Scientist: The target is a WYL domain-containing protein from the Parcubacteria group: MNNEQILIEAIDNRRLVNFSYENQPIRRAAPHAIYISTAGNKNLDAYQFDGYSQSGNLPDWRNFLLDKIQSLEISTENFEIARGYKSHSPKYNRSIHKI

The starting antibody Fv, numbered sequentially along each chain, is: VH: EVQLVESGGGLVQPGGSLRLSCAASGFTFSDYAMSWVRQAPGKGPEWVANIFGYTGLTHYVDSVKGRFTISRDNAKNSLYLQMNSLRAEDTAVYYCAREEKLTLYFAYWGQGTLVTVSS VL: DIQMTQSPSSLSASVGDRVTVTCRASEFIDDLLNWYQQKPGKAPKVLIYAADKLQSGVPSRFSGSGSGTDFTLTISSLQPEDFATYYCQQAKKDPYTFGQGTKLEIK

Modelled complex:
């Protein structure tokens, strides 16, 4: 199974995910949208609750390149739609899957 | 027009086995995670197990791990619960329930099938 | 496991009464709390999901409130068809536990 298909199921079932990004320690986040950026890359917008963060400003929104997500696992923990999610944002004009 | 119909309940001795089935119709079965929820006489419901539609990942309440196996056949629109090593405390009405998308709750349940585990 | 404790265990009320049932989670569950109604011999029927969202087809006299650990189901004006057992369920993490129930009886 690839990252895109796992994230689609996590979004559909409102499941948190655990993953490593760019070989960093594990993050725990709520996936909300998978889309193609203006640069043509597959991106995930997720609300990160804990785990590794360079800025340390958690919980907060993060943008992840799908290609750099590693060790992706669906949690049995559910999430509510995170505050600040804008499903109609133009950044999602080329959405693959979103809330 | 969503319909869920359970079958396969009955009377069985402790240590025995039983296989429950749930026939689904009126929706795209493979798009939905499905659960079994049971209810012992005079008690509240207890979530037992679920299975995801795409990945097929399964999760169980601790009391049934190693004894019960949830499965699905998306081509047949069917959900199953194989119950082995049955115990008296497994006596309950077993419901097939559809997990709703985008938030977890059960809007559609079958009528239930009774499992009685007794000497 | 997250324990769900309902109060009261049973309640007698008259048609037209305002009825309140409470549910407490043993740990923080955000707004991931559902309410179900169950009549004898039937499967539970969802009334409220995500703490305060009314399920399609459920009368507006039913409402839910709360977040975190303390939640409330309110029936603003009790009708004869509302005499049933009510269950809360946490949807935060498996096992997705239900409360023990509140039986609402006609006075």
């Amino acid at each position: 199974m690839n990252n895109e298909q796992i994230l689609i199921e996590a979004i559909d079932n409102r499941r948190l995910v655990n993953f490593s990004y760019e070989n960093q320690p594990i993050r725990r986040a709520a996936p909300h949208a998978i889309y193609i950026s203006t640069a043509g890359n597959k991106n995930l917008d997720a609300y990160q609750f804990d785990g590794y963060s360079q800025s340390g400003n958690l919980p907060d929104w993060r943008n992840f390149l799908l290609d750099k997500i590693q060790s992706l696992e669906i949690s049995t923990e559910n999430f509510e739609i995170a505050r600040g999610y804008k499903s109609h944002s133009p950044k999602y004009n080329r959405s693959i899957h979103k809330i | 027009e969503v319909q869920l119909v359970e079958s396969g309940g009955g009377l069985v001795q402790p240590g025995g086995s039983l296989r429950l089935s749930c026939a689904a119709s009126g929706f795209t079965f493979s798009d939905y995670a499905m659960s079994w929820v049971r209810q012992a006489p005079g008690k509240g419901p207890e979530w037992v197990a679920n299975i995801f539609g795409y990945t097929g990942l399964t999760h169980y309440v601790d009391s049934v791990k190693g004894r019960f196996t949830i499965s699905r056949d998306n081509a047949k629109n069917s959900l199953y619960l194989q119950m082995n090593s049955l115990r008296a405390e497994d006596t309950a009405v077993y419901y097939c329930a559809r997990e709703e998308k985008l938030t977890l709750y059960f809007a559609y349940w079958g009528q239930g099938t009774l499992v009685t585990v007794s000497s | 496991d997250i324990q769900m404790t309902q109060s009261p265990s049973s309640l007698s009320a008259s048609v037209g009464d305002r009825v309140t049932v409470t549910c407490r989670a043993s740990e923080f569950i955000d707004d991931l709390l559902n309410w179900y109604q169950q009549k004898p011999g039937k499967a539970p029927k969802v009334l409220i999901y995500a703490a305060d969202k009314l399920q399609s087809g459920v009368p507006s006299r039913f409402s839910g409130s709360g977040s975190g650990t303390d939640f409330t189901l309110t029936i603003s004006s009790l009708q004869p068809e509302d005499f049933a057992t009510y269950y809360c369920q946490q949807a935060k993490k498996d096992p997705y536990t239900f409360g023990q129930g509140t039986k609402l009886e006609i006075k």

How does it sit?

Colleague: Every structure and binding effect here is computed, not measured. Heavy-chain CDR-H2 meets the target's first helix around E9, while CDR-H3 reaches target D12, R14 and R15. Light-chain CDR-L3 follows the target's T76–N78 loop, and CDR-L1 puts aspartates near target E80.

Scientist: Heavy-chain A33 grazes target N13, and heavy-chain T55 touches target M1 and hydrogen-bonds to E9. Are A33→N and T55→K likely to harm binding?

Colleague: Yes, likely very harmful. No reliable pose emerges. Lysine might attract target E9, but it probably cannot reproduce threonine's short-range hydrogen bond.

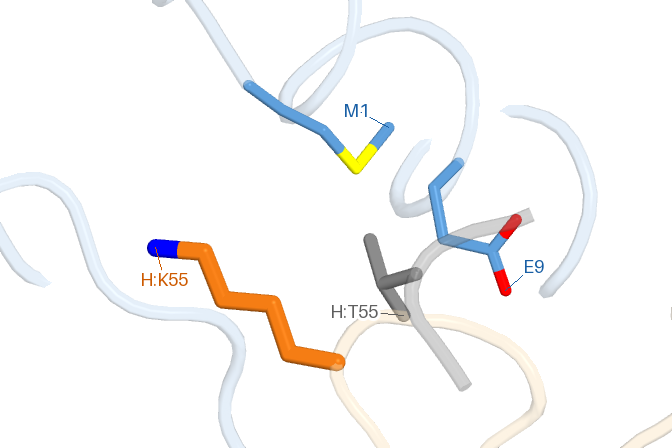
Heavy-chain T55→K beside target M1 and E9, with the old side chain gray, the new orange and target residues blue. Dashes in these pictures mark polar contacts in a single prediction; the text counts only contacts that most of the models share.

Scientist: Heavy-chain L104 skims target R15 and N78; light-chain Y96 hydrogen-bonds to target R15 and T76's backbone. Is the effect of L104→F with Y96→P positive, negative or null?

Colleague: Strongly negative, by prediction, with the pose uncertain. Proline lacks tyrosine's hydroxyl and could distort the loop, though phenylalanine may contribute.

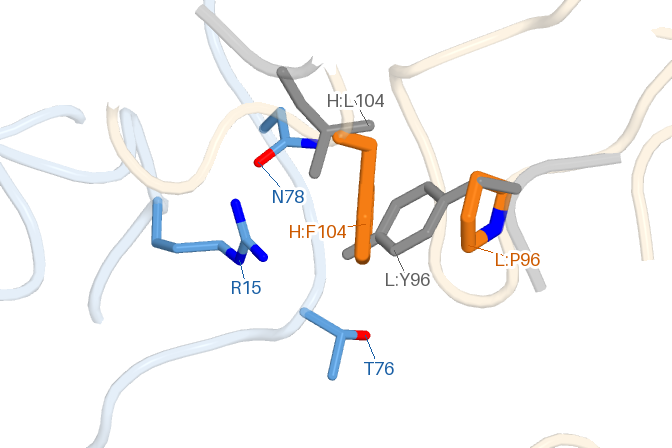
Light-chain Y96→P and heavy-chain L104→F, overlaid on the earlier pose, near target R15, T76 and N78.

Scientist: Heavy-chain Y54 rests against target M1 and Q5, its backbone bonded to E9. Would Y54→V with light-chain Y96→D make the antibody stickier?

Colleague: No, likely far less sticky. The placement is unreliable, perhaps because both replacements lack tyrosine's reach.

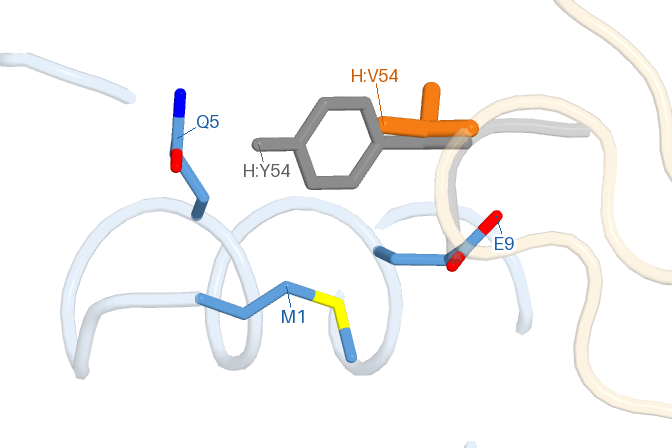
Heavy-chain Y54→V, overlaid on the earlier pose, near target M1, Q5 and E9.

Scientist: Heavy-chain F52 lies against target E9, R15 and I74. Up, down or flat after F52→L with heavy-chain Y54→R?

Colleague: Up, in the prediction, making this the current lead. L52 loses target R15. R54 keeps the backbone bond to target E9 and forms a salt bridge with D12. Positive charge plausibly suits this acidic helix, though neither substitution is isolated.

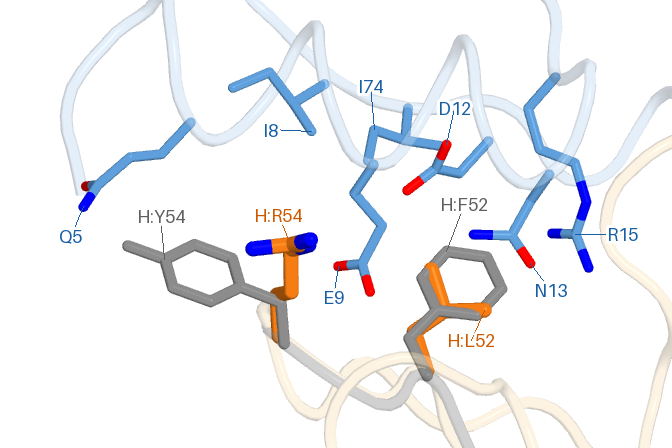
Heavy-chain Y54→R and F52→L among target E9, D12, R15 and I74.

Scientist: Given those arginine contacts and the tyrosine's hydrogen bonds, are heavy-chain R54→K and light-chain Y96→F likely harmful?

Colleague: Yes, likely harmful. K54 keeps only the backbone bond to target E9, and F96 loses its hydrogen bonds. Charge alone may not replace arginine, or the missing hydroxyl may matter.

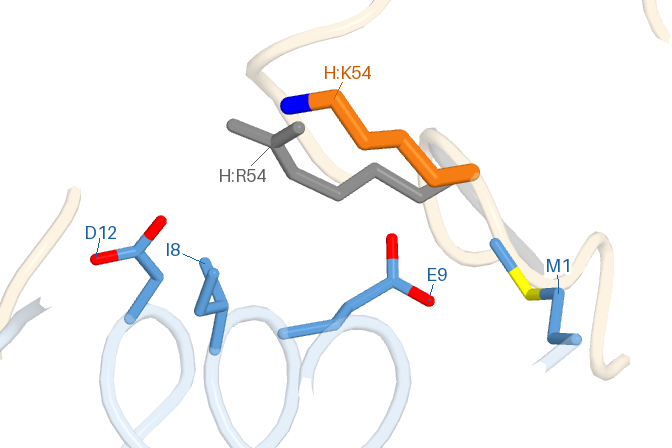
Heavy-chain R54→K near target E9 and D12.

Scientist: Heavy-chain L52 touches target E9 and I74, and heavy-chain T55 still bonds to E9. What effect do L52→I and T55→S have?

Colleague: A strongly negative predicted one, leaving no dependable pose. These look conservative, but shifted branching or a lost methyl could upset a close fit.

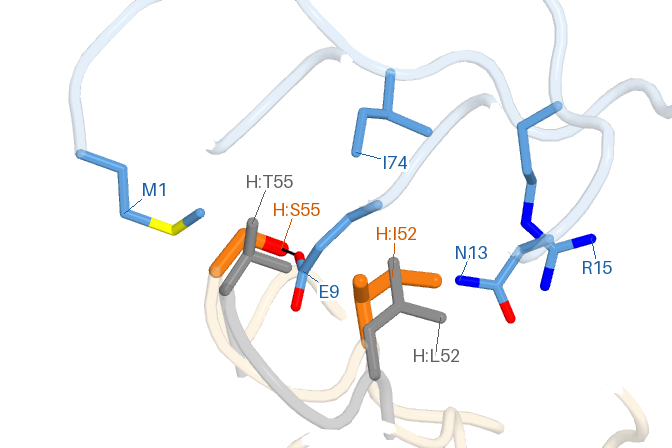
Heavy-chain T55→S and L52→I near target M1, E9 and I74.

Scientist: Light-chain D94 touches and hydrogen-bonds to target T76. Is D94→L, with heavy-chain L52→F, likely to make it stickier?

Colleague: Yes, likely much stickier; this becomes the current lead. The restored F52 covers target E9, N13, R15 and I74. L94 lies against target R15 and T76, pairing backbones with T76. Better nonpolar packing may outweigh the losses, which include heavy-chain E99's salt bridge to target R15.

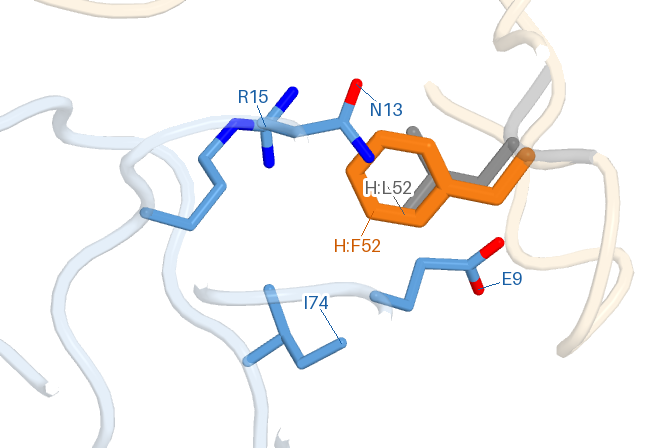
Heavy-chain L52→F among target E9, N13, R15 and I74.

Scientist: Heavy-chain K101 touches target D12, and light-chain D31 presses against the similarly charged target E80. Up, down or flat after K101→H and D31→Y?

Colleague: Down, as modelled. H101 still touches target D12, and Y31's backbone bonds to target E80. Losing positive charge beside the acidic helix may cost more than easing repulsion gains.

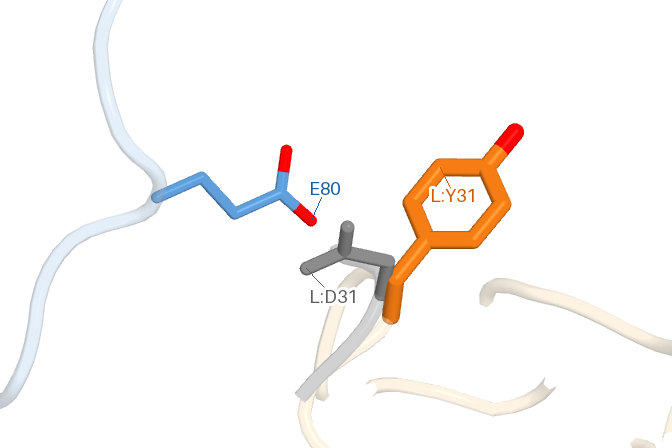
Light-chain D31→Y beside target E80.

Scientist: Heavy-chain L104 now contacts target R14 and N78, and light-chain Y96 hydrogen-bonds to that N78. Are L104→E and Y96→F likely harmful?

Colleague: Yes, likely harmful. E104 bonds to target N78 and touches N13 but leaves R14, while F96 loses its bond. Partly burying a charge could be costly, as could removing the hydroxyl.

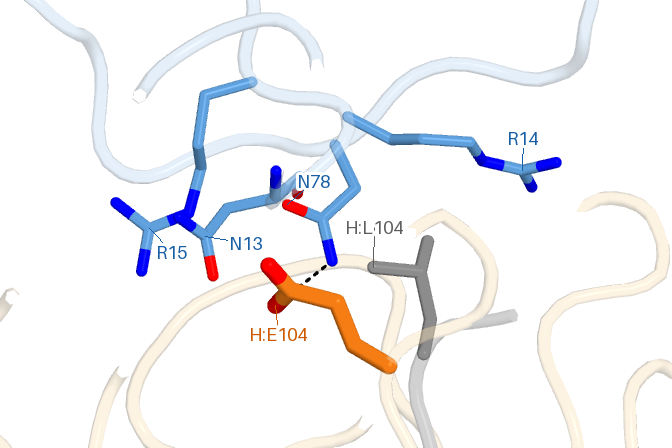
Heavy-chain L104→E near target N13, R14 and N78.

Scientist: Heavy-chain L102 touches target D12 and I99, with backbone bonds to D12 and R14. Is L102→N with light-chain D31→H, beside target E80, positive, negative or null?

Colleague: Predicted roughly null, so the current lead stays. N102 keeps the backbone bonds but loses the packing, while H31 hydrogen-bonds to target E80. Gain and loss may cancel.

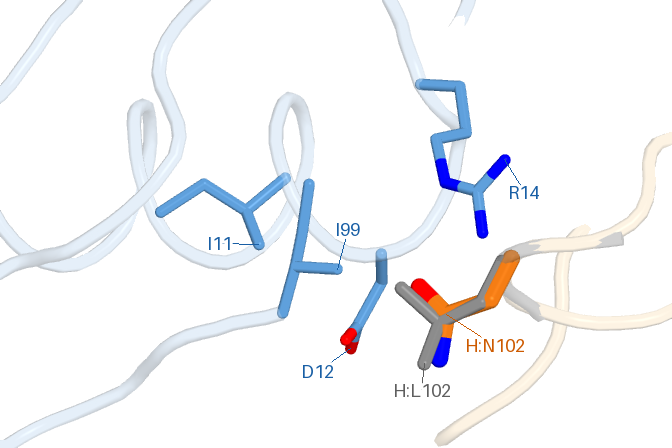
Heavy-chain L102→N near target I11, D12, R14 and I99.

Scientist: Heavy-chain E99 now only brushes target N13. Would E99→Q with heavy-chain L102→A make it stickier?

Colleague: No, likely less sticky. Q99 bonds to target N13, and A102 keeps the backbone bonds but cannot reach target I99. Heavy-chain G53 also loses its bond to target E9. The shorter side chain may leave a hydrophobic patch uncovered.

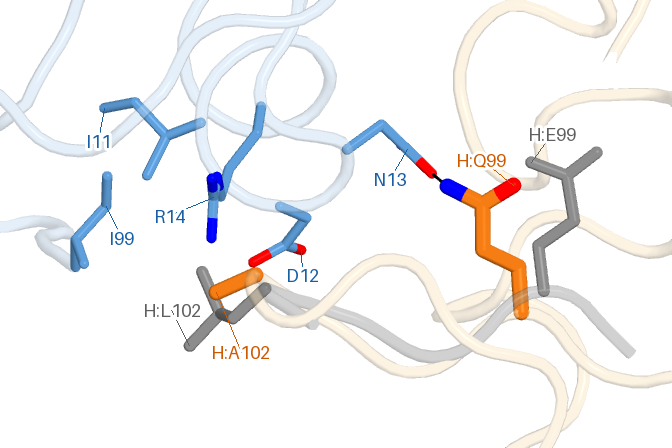
Heavy-chain L102→A and E99→Q near target D12, N13, R14 and I99.

Scientist: Both heavy-chain K101 and L102 touch target D12. Up, down or flat after K101→R and L102→N?

Colleague: Predicted down. R101 maintains that contact, while N102 again keeps only backbone bonds. Perhaps nothing offsets the lost leucine packing this time, though arginine could also fit poorly.

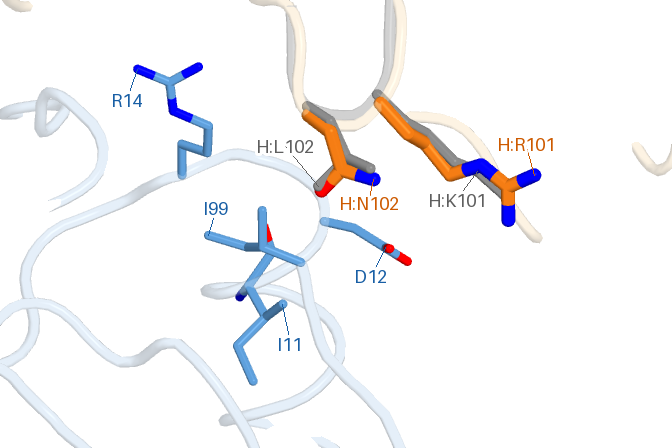
Heavy-chain L102→N and K101→R near target D12, R14 and I99.

Scientist: Light-chain D30 abuts target E80; light-chain K92 salt-bridges target E77 and pairs backbones with N78. Are D30→E and K92→Y likely harmful?

Colleague: Yes, likely very harmful. E30 bonds to target E80's backbone but remains near its negative charge. Y92 keeps only the backbone pairing, so the missing salt bridge is a plausible cause.

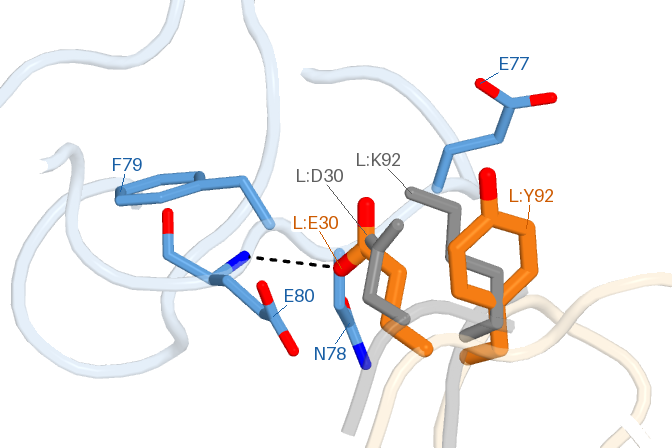
Light-chain K92→Y and D30→E along target E77, N78 and E80.

Scientist: Light-chain A91's backbone bonds to target N78, and light-chain D31 still faces target E80. What is the effect of A91→L with D31→S?

Colleague: Positive, by prediction, and this becomes the current lead. S31 hydrogen-bonds to target E80 through backbone and side chain, and light-chain L32 gains contact there. Replacing repulsion with hydrogen bonding probably helps. L91 keeps the same backbone bond, so contacts don't reveal its contribution.

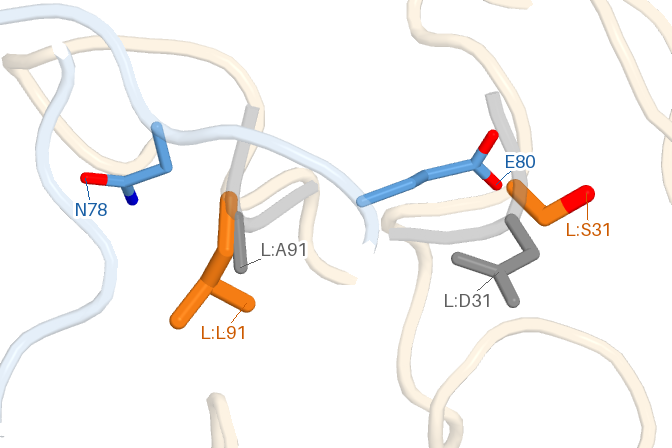
Light-chain D31→S and A91→L beside target N78 and E80.

Scientist: Heavy-chain F52 spans target E9, N13, R15 and I74, while heavy-chain L104 meets target R14 and N78. Stickier with F52→M and L104→R?

Colleague: No, likely less sticky. M52 touches the same residues and R104 adds bonds to target N13, but heavy-chain L102 loses contact with target I11 and I99. Arginine may crowd the loop or repel target R14.

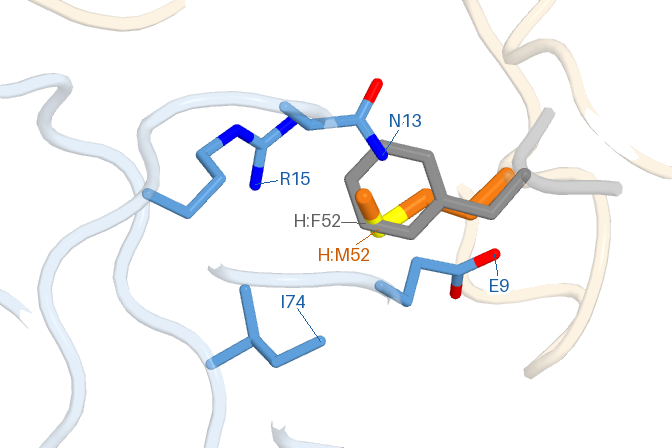
Heavy-chain F52→M among target E9, N13, R15 and I74.

Scientist: With that phenylalanine in place and the lysine bridging target E77, up, down or flat after heavy-chain F52→Y and light-chain K92→G?

Colleague: Far down, in the prediction. Y52 hydrogen-bonds to target R15, while G92 retains only backbone pairing with target N78. Both variants lacking this lysine fall sharply, suggesting its salt bridge matters, though neither isolates it.

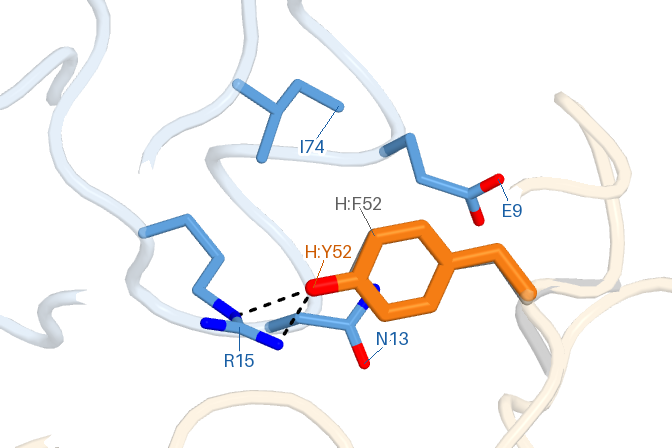
Heavy-chain F52→Y among target E9, N13, R15 and I74.

Scientist: Which design is best overall?

Colleague: The one carrying heavy-chain Y54→R and light-chain D31→S, A91→L and D94→L, with heavy-chain F52 restored. Its modelled interface is confident, and its predicted binding is far better than the start's: VH: EVQLVESGGGLVQPGGSLRLSCAASGFTFSDYAMSWVRQAPGKGPEWVANIFGRTGLTHYVDSVKGRFTISRDNAKNSLYLQMNSLRAEDTAVYYCAREEKLTLYFAYWGQGTLVTVSS VL: DIQMTQSPSSLSASVGDRVTVTCRASEFIDSLLNWYQQKPGKAPKVLIYAADKLQSGVPSRFSGSGSGTDFTLTISSLQPEDFATYYCQQLKKLPYTFGQGTKLEIK

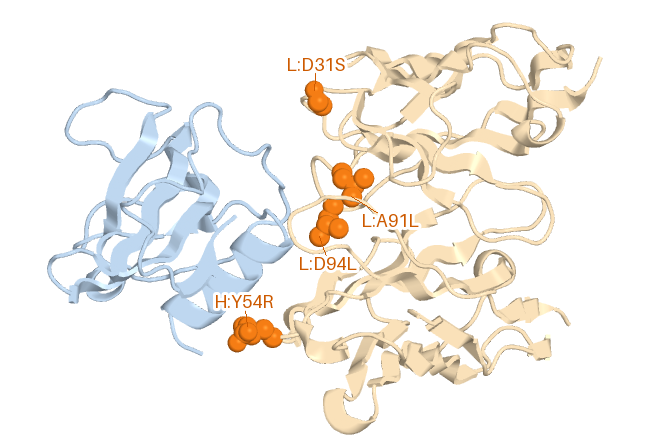
The final complex, target pale blue and antibody pale orange, with side chains differing from the start as orange spheres.

Scientist: What does this target want from a binder?

Colleague: Substitutions come in pairs, so individual preferences are inferences. On the heavy chain, the predictions favor phenylalanine at 52 against target R15 and I74, and threonine at 55 bonding to target E9. They favor arginine at 54, which finally rests against target I8 and E9 without the D12 salt bridge. Lysine suits 101 beside target D12, and leucines suit 102 and 104, covering target I11, I99, R14 and N78.

On the light chain, they favor a small, neutral hydrogen-bond donor at 31 for target E80, lysine at 92 for E77, leucine at 94 for R15 and T76, and tyrosine at 96 for N78, with the backbones of 91, 92 and 94 bonded to that target loop.

They argue against an acid at light-chain 31, charge at heavy-chain 104, and giving up heavy-chain T55, light-chain K92 or light-chain Y96's hydroxyl. Added hydrogen bonds do not reliably compensate for lost packing or a lost salt bridge.